Q: The target is the UPF0102 protein EYP36_06580 from Calditrichota, possibly a single domain of it: MSKTAKQQLGRKGEELAAAFLTKQGHKIISRNFRHGKGELDIVSIDSQVVVVSEVKSYLAPPLGAAEFRVNKQKQKQIIQTTYAFLAEHPNLQGMDVRFDVLIVDFSTYPAQIIRHRAAFWDEEGWG

The starting binder is a nanobody: DVQLVESGGGLVQPGGSLRLSCAASESNMTFSFMAWYRQGPGEQRELVAVIQGRHWHFYADSVKGRFTISRDNAKNMVYLLMSNLRPEDTAVYYCNRFLEGPWGQGTQVTVSS

A model of the two together, with the target as the first chain:
Amino acid sequence: MSKTAKQQLGRKGEELAAAFLTKQGHKIISRNFRHGKGELDIVSIDSQVVVVSEVKSYLAPPLGAAEFRVNKQKQKQIIQTTYAFLAEHPNLQGMDVRFDVLIVDFSTYPAQIIRHRAAFWDEEGWG
Amino acid sequence: DVQLVESGGGLVQPGGSLRLSCAASESNMTFSFMAWYRQGPGEQRELVAVIQGRHWHFYADSVKGRFTISRDNAKNMVYLLMSNLRPEDTAVYYCNRFLEGPWGQGTQVTVSS
């Protein structure tokens, strides 16, 4: 997949994911937040929980557990970037934080969205 | 709104070939992302092929090696060349700007011995 095609697919997938979260009652508060080399795809509020959602888009049906996983290095990057986000949003500090993975499967129309709630967490306590 | 009109379907025998065409009803628009979908009786629409720009392609596993998506920018046309057709390829075929409705009437492809 070309770099431009991958970027456009990702954007379409993030649009669908944000709409899905809104229908689930989330308030979207940030999209594509960047700090240093890290990026947060979607940050939302769900019943007083800050939810950081990583969006993964596929043209073929995702078949293996590997498609649903975020590797440990990426997890650490997302967690560190979330700390930077919270530093810029003092009104959210002290809220619980959850890290979800959203899979957008474009192999059918309409696209199917699969949410893996609490896919990873900060095992080291932000220390 | 721009309408996309599918044509080129028909009845063919297994092993046969067809070329489907997708034309804009109004000229002067070039779409970066174009796709072919198909829908069999009682099934969901299935993504068949995607073209982005002039050279990037994606094909569903069920059609790899048999189908080719292409475009002719001078004519503002997108094509799906289908070879070595099988009964399971029987469906209504639709073209669209990737993930965008509304859908046209499609073009029926029937592969029957």
């Amino acid at each position: 997949m070309s770099k431009t095609a991958k970027q456009q697919l990702g954007r379409k997938g993030e649009e669908l994911a944000a709409a899905f979260l809104t229908k689930q009652g989330h308030k979207i508060i940030s999209r594509n937040f960047r700090h240093g080399k890290g990026e947060l795809d979607i940050v939302s509020i769900d019943s007083q929980v800050v939810v950081v959602s990583e969006v993964k888009s596929y043209l073929a049906p995702p078949l293996g557990a590997a498609e649903f996983r975020v590797n440990k290095q990426k997890q650490k990057q997302i967690i560190q970037t979330t700390y930077a986000f919270l530093a810029e949003h003092p009104n959210l500090q002290g809220m619980d934080v959850r890290f979800d993975v959203l899979i957008v499967d474009f192999s059918t129309y309409p696209a199917q969205i699969i949410r893996h709630r609490a896919a990873f967490w900060d095992e080291e306590g932000w220390g | 709104d721009v309408q996309l009109v599918e044509s080129g379907g028909g009845l063919v025998q297994p092993g046969g070939s067809l070329r489907l065409s997708c034309a804009a009803s109004e000229s002067n628009m070039t779409f970066s992302f174009m796709a072919w979908y198909r829908q069999g009786p009682g099934e969901q629409r299935e993504l068949v092929a995607v073209i982005q720009g002039r050279h990037w392609h994606f094909y569903a596993d069920s059609v790899k090696g048999r189908f080719t998506i292409s475009r002719d920018n001078a004519k503002n046309m997108v094509y799906l060349l289908m070879s070595n057709l099988r009964p399971e390829d029987t469906a209504v075929y639709y073209c669209n700007r990737f993930l965008e409705g509304p859908w046209g009437q499609g073009t029926q492809v029937t592969v029957s011995s």

Where do they meet?

A: Numbering runs sequentially along each chain, without an antibody scheme. The site includes the target's N-terminus and nearby helical residues (Ala5, Gln8, Leu9, Lys12), a loop carrying Leu59 and Ala60, and another running from Phe106 to Ala111. The nanobody uses all three CDR loops and part of its framework. Every structure and effect here comes from a computed model of the interface, and none is confirmed by experiment.

Q: In the binder's CDR2, Trp56 rests on the target's Met1, Ser2, Ala5 and Leu59. What does tryptophan 56 to leucine do?

A: It comes out behind in the prediction, with no reliable docking. Leucine is hydrophobic too, but probably lacks the broad, flat face to cover this patch.

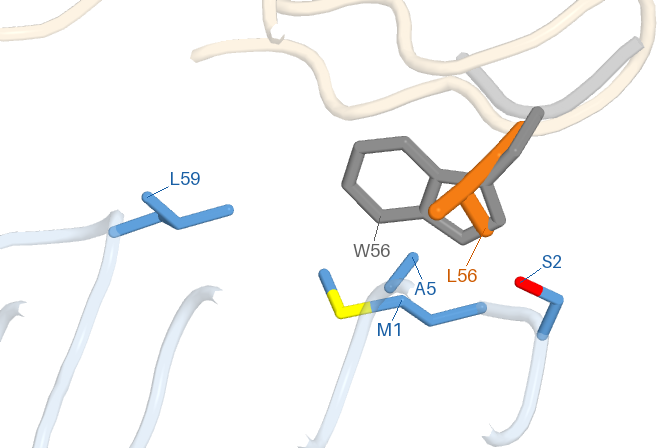
Tryptophan 56 to leucine near the target's Met1, Ser2, Ala5 and Leu59, with the old side chain gray, the new one orange and target residues blue. In every panel, a dashed line is a polar contact in that particular model; the text goes by what most predictions agree on, which may be fewer bonds.

Q: In CDR3, Phe98 sits against the target's Leu9, Lys12, Leu59 and Phe106. What about phenylalanine 98 to tyrosine?

A: That is predicted to diminish binding sharply, and the placement becomes uncertain. The added hydroxyl may end up among greasy side chains with no hydrogen-bond partner.

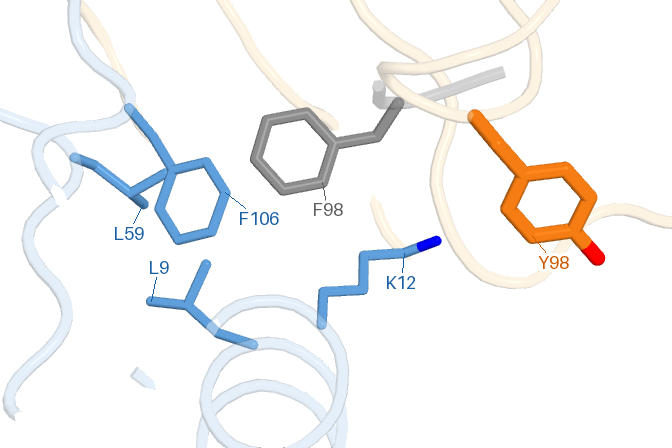
Phenylalanine 98 to tyrosine, overlaid on the baseline pose near the target's Leu9, Lys12, Leu59 and Phe106.

Q: Its neighbor Leu99 touches the target's Lys12 and Phe106. How does leucine 99 to tyrosine fare?

A: It comes out ahead in the prediction and becomes the baseline. Tyrosine keeps those contacts, adds the target's Leu16, Tyr109, Pro110 and Ala111, and hydrogen-bonds to the Ala111 backbone. Its reach and polar tip likely both help. Elsewhere, the binder's Gln52 gains a hydrogen bond to the target's Ser2.

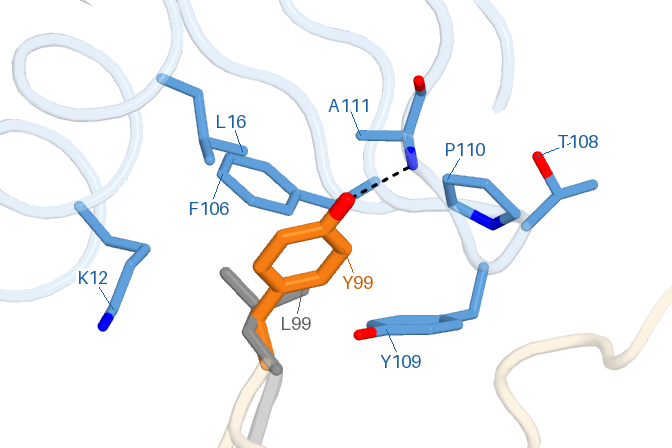
Leucine 99 to tyrosine among the target's Lys12, Leu16, Phe106, Tyr109 and Ala111.

Q: Back at Trp56, over the target's N-terminus and Leu59, what about tryptophan 56 to phenylalanine?

A: The prediction hardly moves, so the baseline stands. Phenylalanine gives up the target's Ser2 but holds Met1, Ala5 and Leu59, suggesting that one aromatic ring suffices.

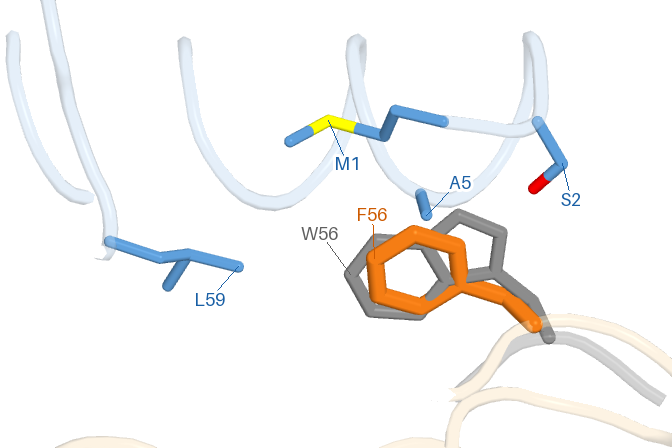
Tryptophan 56 to phenylalanine beside the target's Met1, Ser2, Ala5 and Leu59.

Q: One mutant combines serine 32 to alanine, tryptophan 56 to serine and phenylalanine 58 to serine. Ser32 grazes the target's Gln8, Trp56 covers its N-terminus, and Phe58 lies on its Leu59 and Ala60.

A: This one falls behind in the prediction. Ala32 makes no lasting contact, and the serines only brush the target's Ala5 and Leu59. Losing the aromatic cover is the likely cost, though the mutations cannot be judged separately.

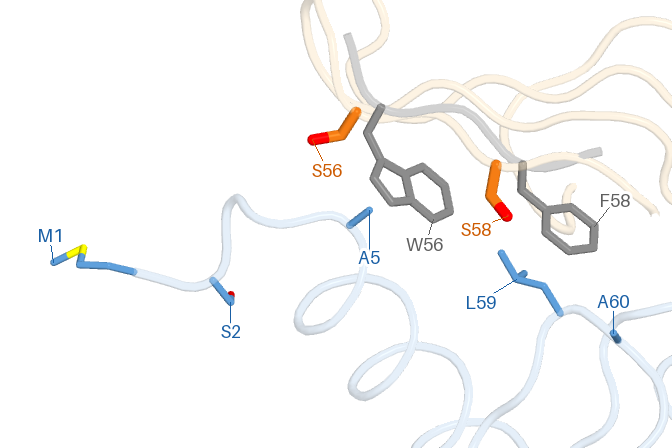
Tryptophan 56 and phenylalanine 58 to serine near the target's Met1, Ala5, Leu59 and Ala60.

Q: Phe98 now contacts the target's Leu9, Leu59 and Phe106. What follows from phenylalanine 98 to serine?

A: Predicted binding drops steeply, and no convincing complex forms. A small polar side chain presumably leaves this hydrophobic hollow empty.

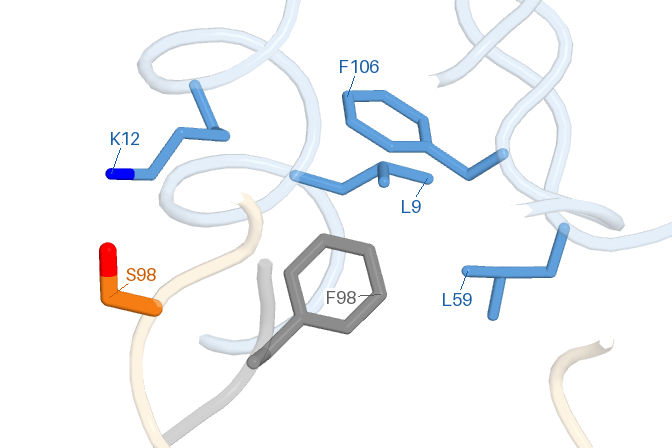
Phenylalanine 98 to serine, overlaid on the baseline pose near the target's Leu9, Leu59 and Phe106.

Q: Take glutamine 52 to tyrosine, phenylalanine 58 to isoleucine and tyrosine 99 to methionine together. On the target, Gln52 meets Ser2, Thr4 and Ala5, Phe58 meets Leu59 and Ala60, and Tyr99 spans Lys12 to the Ala111 loop.

A: The mutant comes out far behind in the prediction. Tyr52 reaches the target's Gln8 but loses the Ser2 hydrogen bond. Ile58 keeps only Leu59, and Met99 only Phe106 and Ala111, without the backbone bond. These losses may add up.

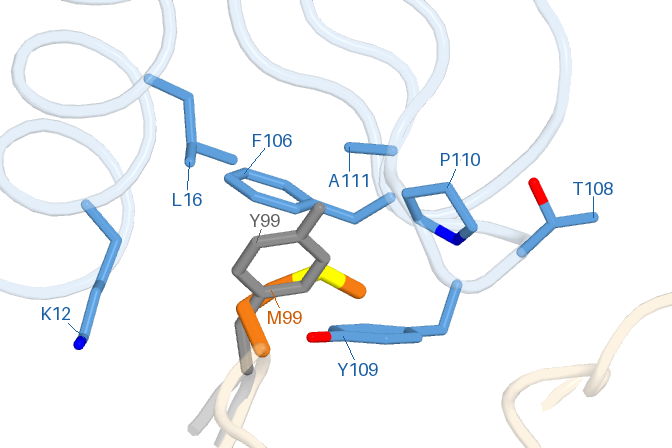
Tyrosine 99 to methionine near the target's Lys12, Leu16, Phe106 and Ala111.

Q: And tryptophan 56 to tyrosine, on the target's Met1, Ser2, Ala5 and Leu59?

A: Predicted binding is about level, and the baseline stays. Tyrosine makes the same contacts as phenylalanine, so this spot seems to accept a ring with or without a hydroxyl.

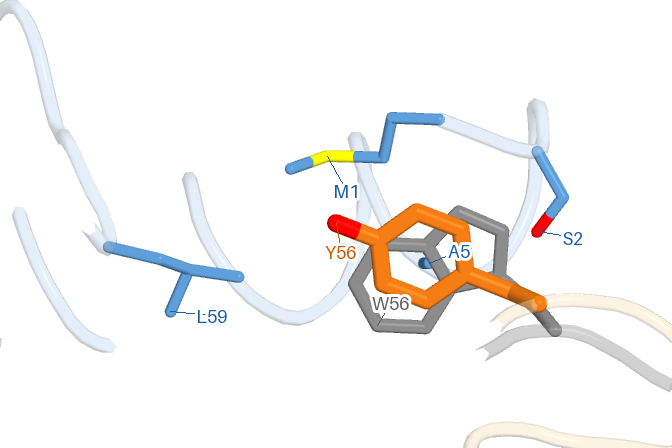
Tryptophan 56 to tyrosine beside the target's Met1, Ser2, Ala5 and Leu59.

Q: In CDR1, Phe33 leans on the target's Gln8. What does phenylalanine 33 to tryptophan bring?

A: No real change in the prediction, so it is not kept. Tryptophan adds the target's Ala5 and a hydrogen bond to Gln8, but the binder's Gln52 loses the target's Ser2 and Thr4. Gains and losses may cancel.

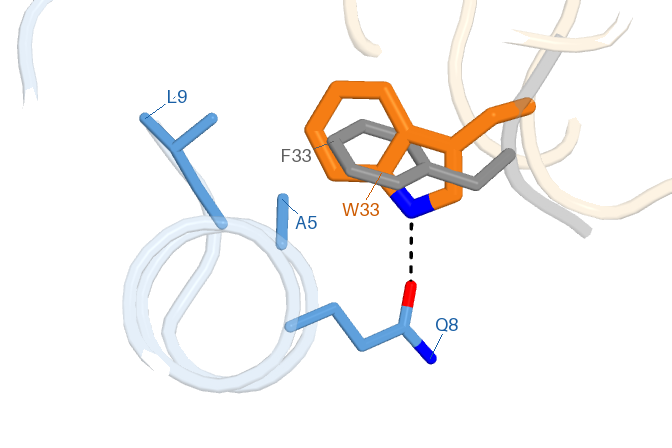
Phenylalanine 33 to tryptophan near the target's Ala5, Gln8 and Leu9.

Q: Consider serine 32 to asparagine, tyrosine 99 to proline and glutamate 100 to lysine. Ser32 skims the target's Gln8, Tyr99 bonds to its Ala111, and Glu100 forms a salt bridge with its Lys12.

A: Together they are predicted to diminish binding greatly, leaving no dependable pose. Proline could distort CDR3, and lysine would put like charges face to face, but neither effect is isolated.

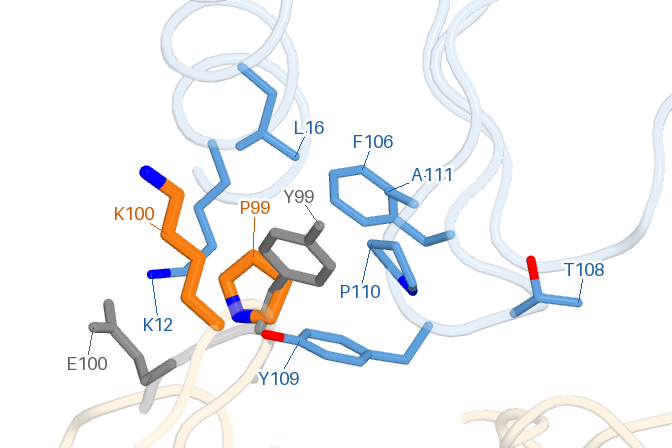
Tyrosine 99 to proline and glutamate 100 to lysine near the target's Lys12, Phe106 and Ala111.

Q: What about phenylalanine 33 to tyrosine, phenylalanine 58 to isoleucine and tyrosine 99 to phenylalanine? The old residues touch the target's Gln8, Leu59 and Ala111, among others.

A: The prediction puts this far behind, with the docking unresolved. Phe99 has no hydroxyl to offer and Ile58 no ring, though any of the mutations could be responsible.

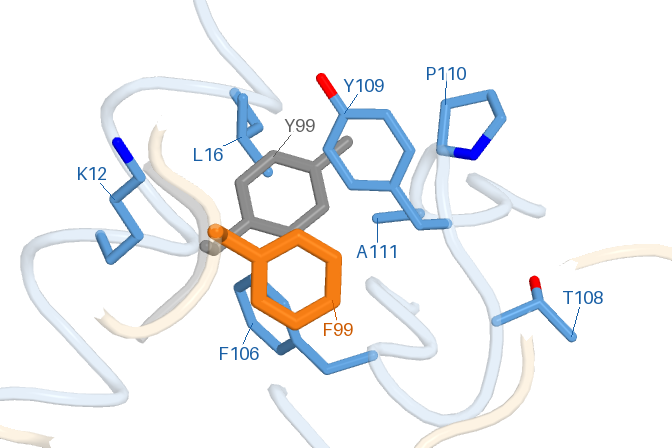
Tyrosine 99 to phenylalanine near the target's Leu16, Phe106, Tyr109 and Ala111.

Q: Another mutant has glutamine 52 to proline, phenylalanine 58 to leucine and tyrosine 99 to lysine, replacing partners of the target's Ser2, Leu59 and Lys12.

A: Predicted binding falls a long way, and the nanobody finds no settled position. Lys99 might repel the target's Lys12, or proline might disturb the CDR2 strand.

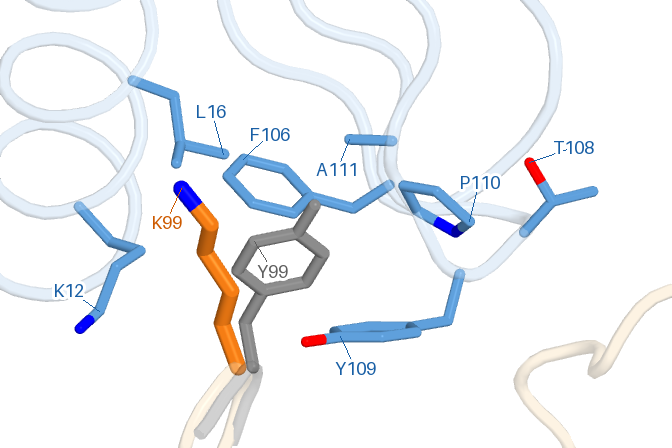
Tyrosine 99 to lysine, overlaid on the baseline pose near the target's Lys12, Leu16 and Phe106.

Q: How about tryptophan 56 to isoleucine, phenylalanine 98 to tyrosine and tyrosine 99 to phenylalanine? Trp56 and Phe98 share the target's Leu59, while Phe98 and Tyr99 share its Phe106.

A: It lands far behind in the prediction, without a trustworthy pose. Tyr98 alone does similar damage in the starting design, so this says little about the other mutations.

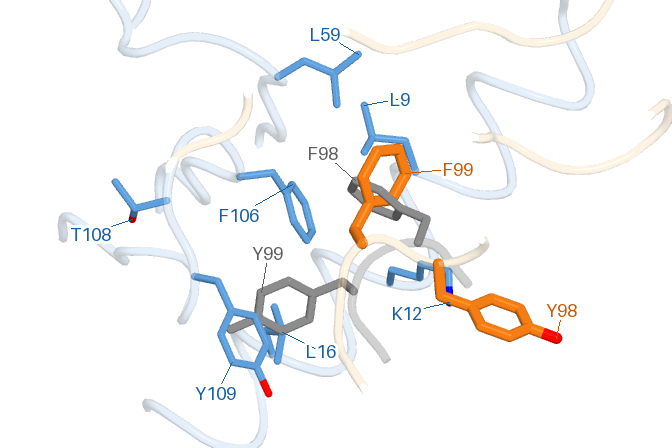
Phenylalanine 98 to tyrosine and tyrosine 99 to phenylalanine near the target's Leu9, Lys12, Leu59 and Phe106.

Q: Now phenylalanine 33 to isoleucine, phenylalanine 58 to histidine and tyrosine 99 to glutamate, again at the target's Gln8, Leu59 and Ala111 loop?

A: The prediction is roughly unchanged, and the baseline holds. Ile33 keeps the target's Gln8, His58 keeps Leu59, and Glu99 touches just Phe106 and Tyr109. These thinner contacts don't explain the result, but Tyr99 is apparently replaceable in some combinations.

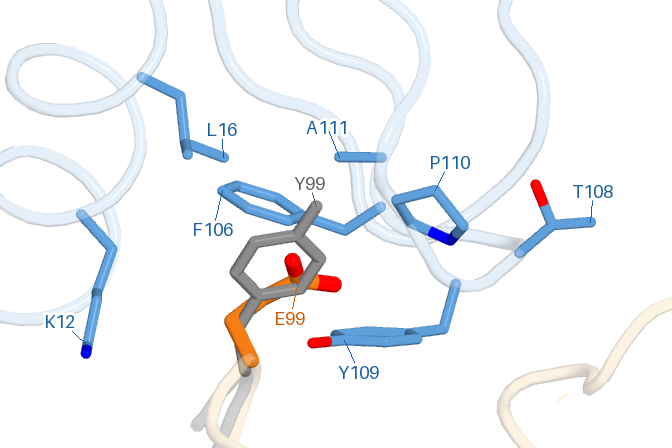
Tyrosine 99 to glutamate near the target's Lys12, Phe106 and Tyr109.

Q: With Phe98 set among the target's Leu9, Leu59 and Phe106, what does phenylalanine 98 to leucine do?

A: It is predicted to diminish binding, though less than serine. Leucine retains only the target's Leu59, so it seems suitably greasy but too small.

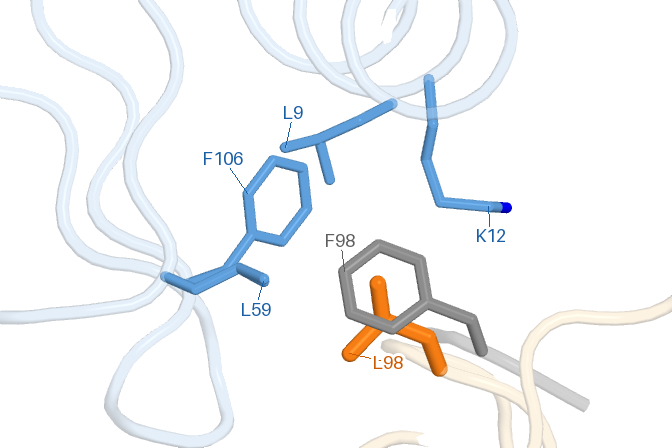
Phenylalanine 98 to leucine near the target's Leu9, Leu59 and Phe106.

Q: Suppose serine 32 to tyrosine, tryptophan 56 to phenylalanine and phenylalanine 98 to tryptophan come together. Ser32 is at the edge by the target's Gln8, Trp56 covers its N-terminus, and Phe98 occupies the hollow.

A: The set is predicted to boost binding, and all three mutations enter the baseline. Trp98 contacts the target's Lys12 as well as Leu9, Leu59 and Phe106. Phe56 holds Met1, Ala5 and Leu59, while Tyr32 has no stable partner. Since Phe56 alone is neutral, fuller packing by Trp98 is a plausible cause, but it is never tested singly.

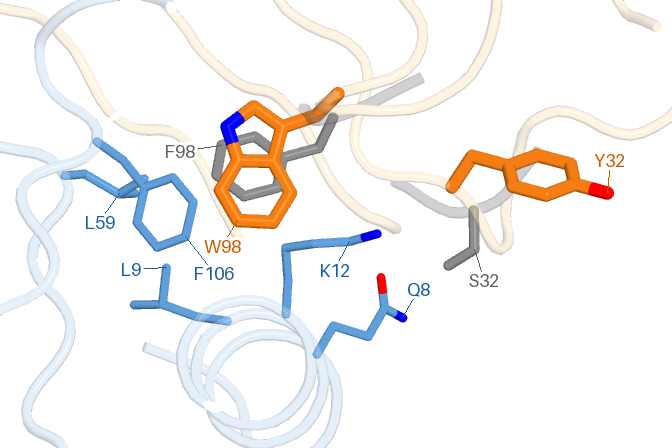
Phenylalanine 98 to tryptophan and serine 32 to tyrosine near the target's Gln8, Leu9, Lys12, Leu59 and Phe106.

Q: Tyr99 still touches the target's Lys12, Leu16, Phe106, Tyr109 and Ala111. What about tyrosine 99 to aspartate?

A: It comes out far behind in the prediction. Aspartate merely grazes the target's Lys12. It may be too short to reach the loop that glutamate still touches, although that mutant differs elsewhere too.

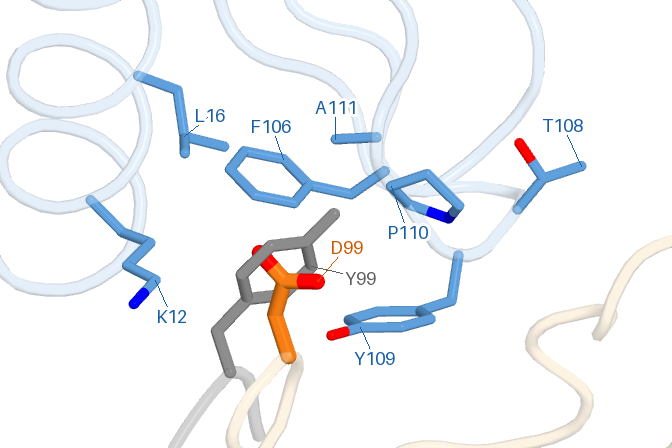
Tyrosine 99 to aspartate near the target's Lys12, Leu16, Phe106 and Ala111.

Q: Phe56 lies over the target's Met1, Ala5 and Leu59. And phenylalanine 56 to alanine?

A: A large predicted loss follows, with no clear binding mode. A methyl group probably cannot cover the patch as the aromatic rings do.

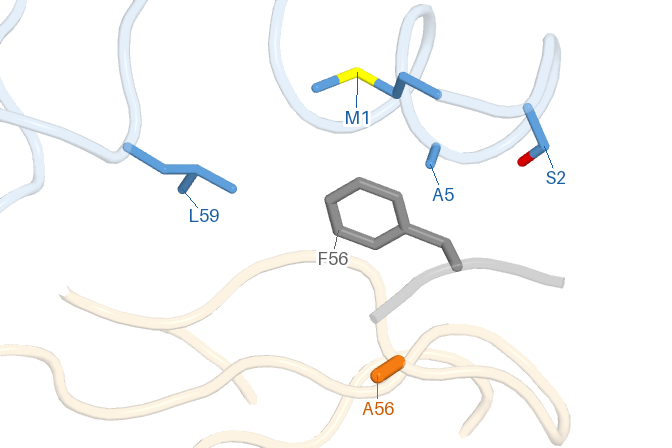
Phenylalanine 56 to alanine, overlaid on the baseline pose near the target's Met1, Ala5 and Leu59.

Q: In CDR1, Phe31 has a backbone hydrogen bond with the target's Gln8. What does phenylalanine 31 to aspartate do?

A: It comes out ahead in the prediction and is kept. Asp31 makes only glancing contact with the target's Gln8, so the contacts don't account for the gain.

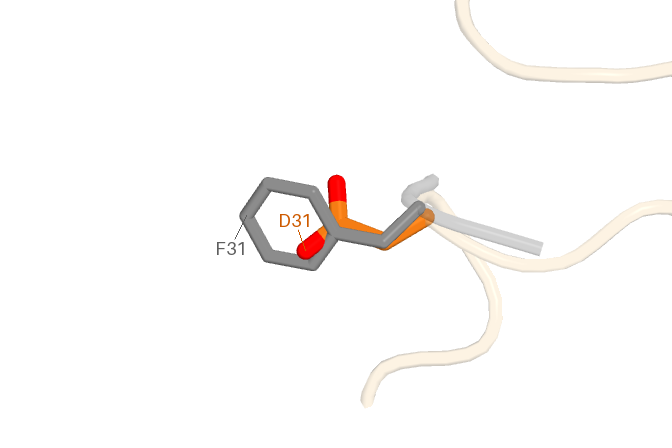
Phenylalanine 31 to aspartate, with no target residue close enough to be drawn.

Q: Which design is best overall?

A: The one carrying Asp31, Tyr32, Phe56, Trp98 and Tyr99. It is far ahead of the start in the prediction, with moderate confidence in its interface: DVQLVESGGGLVQPGGSLRLSCAASESNMTDYFMAWYRQGPGEQRELVAVIQGRHFHFYADSVKGRFTISRDNAKNMVYLLMSNLRPEDTAVYYCNRWYEGPWGQGTQVTVSS

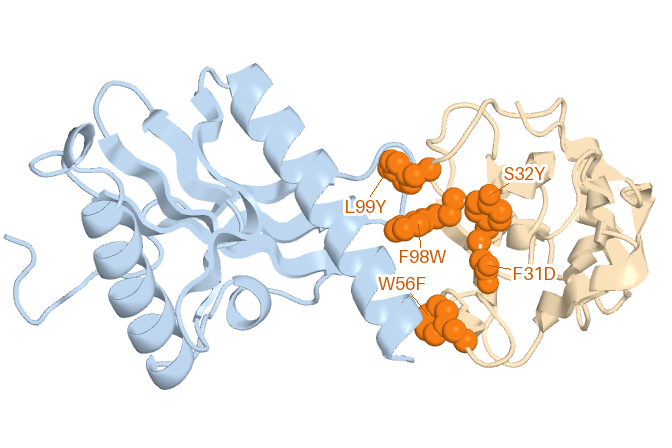
The final complex, with the target pale blue, the binder pale orange and side chains that differ from the start as orange spheres.

Q: So what does this target want from a binder?

A: The predictions favor a large hydrophobic aromatic at binder position 98, phenylalanine or tryptophan, against the target's Leu9, Lys12 and Phe106. Position 56 needs a ring over the target's Met1, Ala5 and Leu59, and tryptophan, phenylalanine and tyrosine serve about equally. At 99 they favor tyrosine, which reaches the target's Leu16 and bonds to its Ala111 backbone. Position 33 looks more tolerant, 58 may prefer a ring, and aspartate is favored over phenylalanine at 31 for unclear reasons.

The binder's framework supports all this, though it goes unmutated: Arg45 and Leu47 pair backbone to backbone with the target's Tyr109 and Ser107, while Tyr37 and Trp103 press against Tyr109. The predictions argue against small or aliphatic residues at 56, tyrosine, serine or leucine at 98, and aspartate at 99.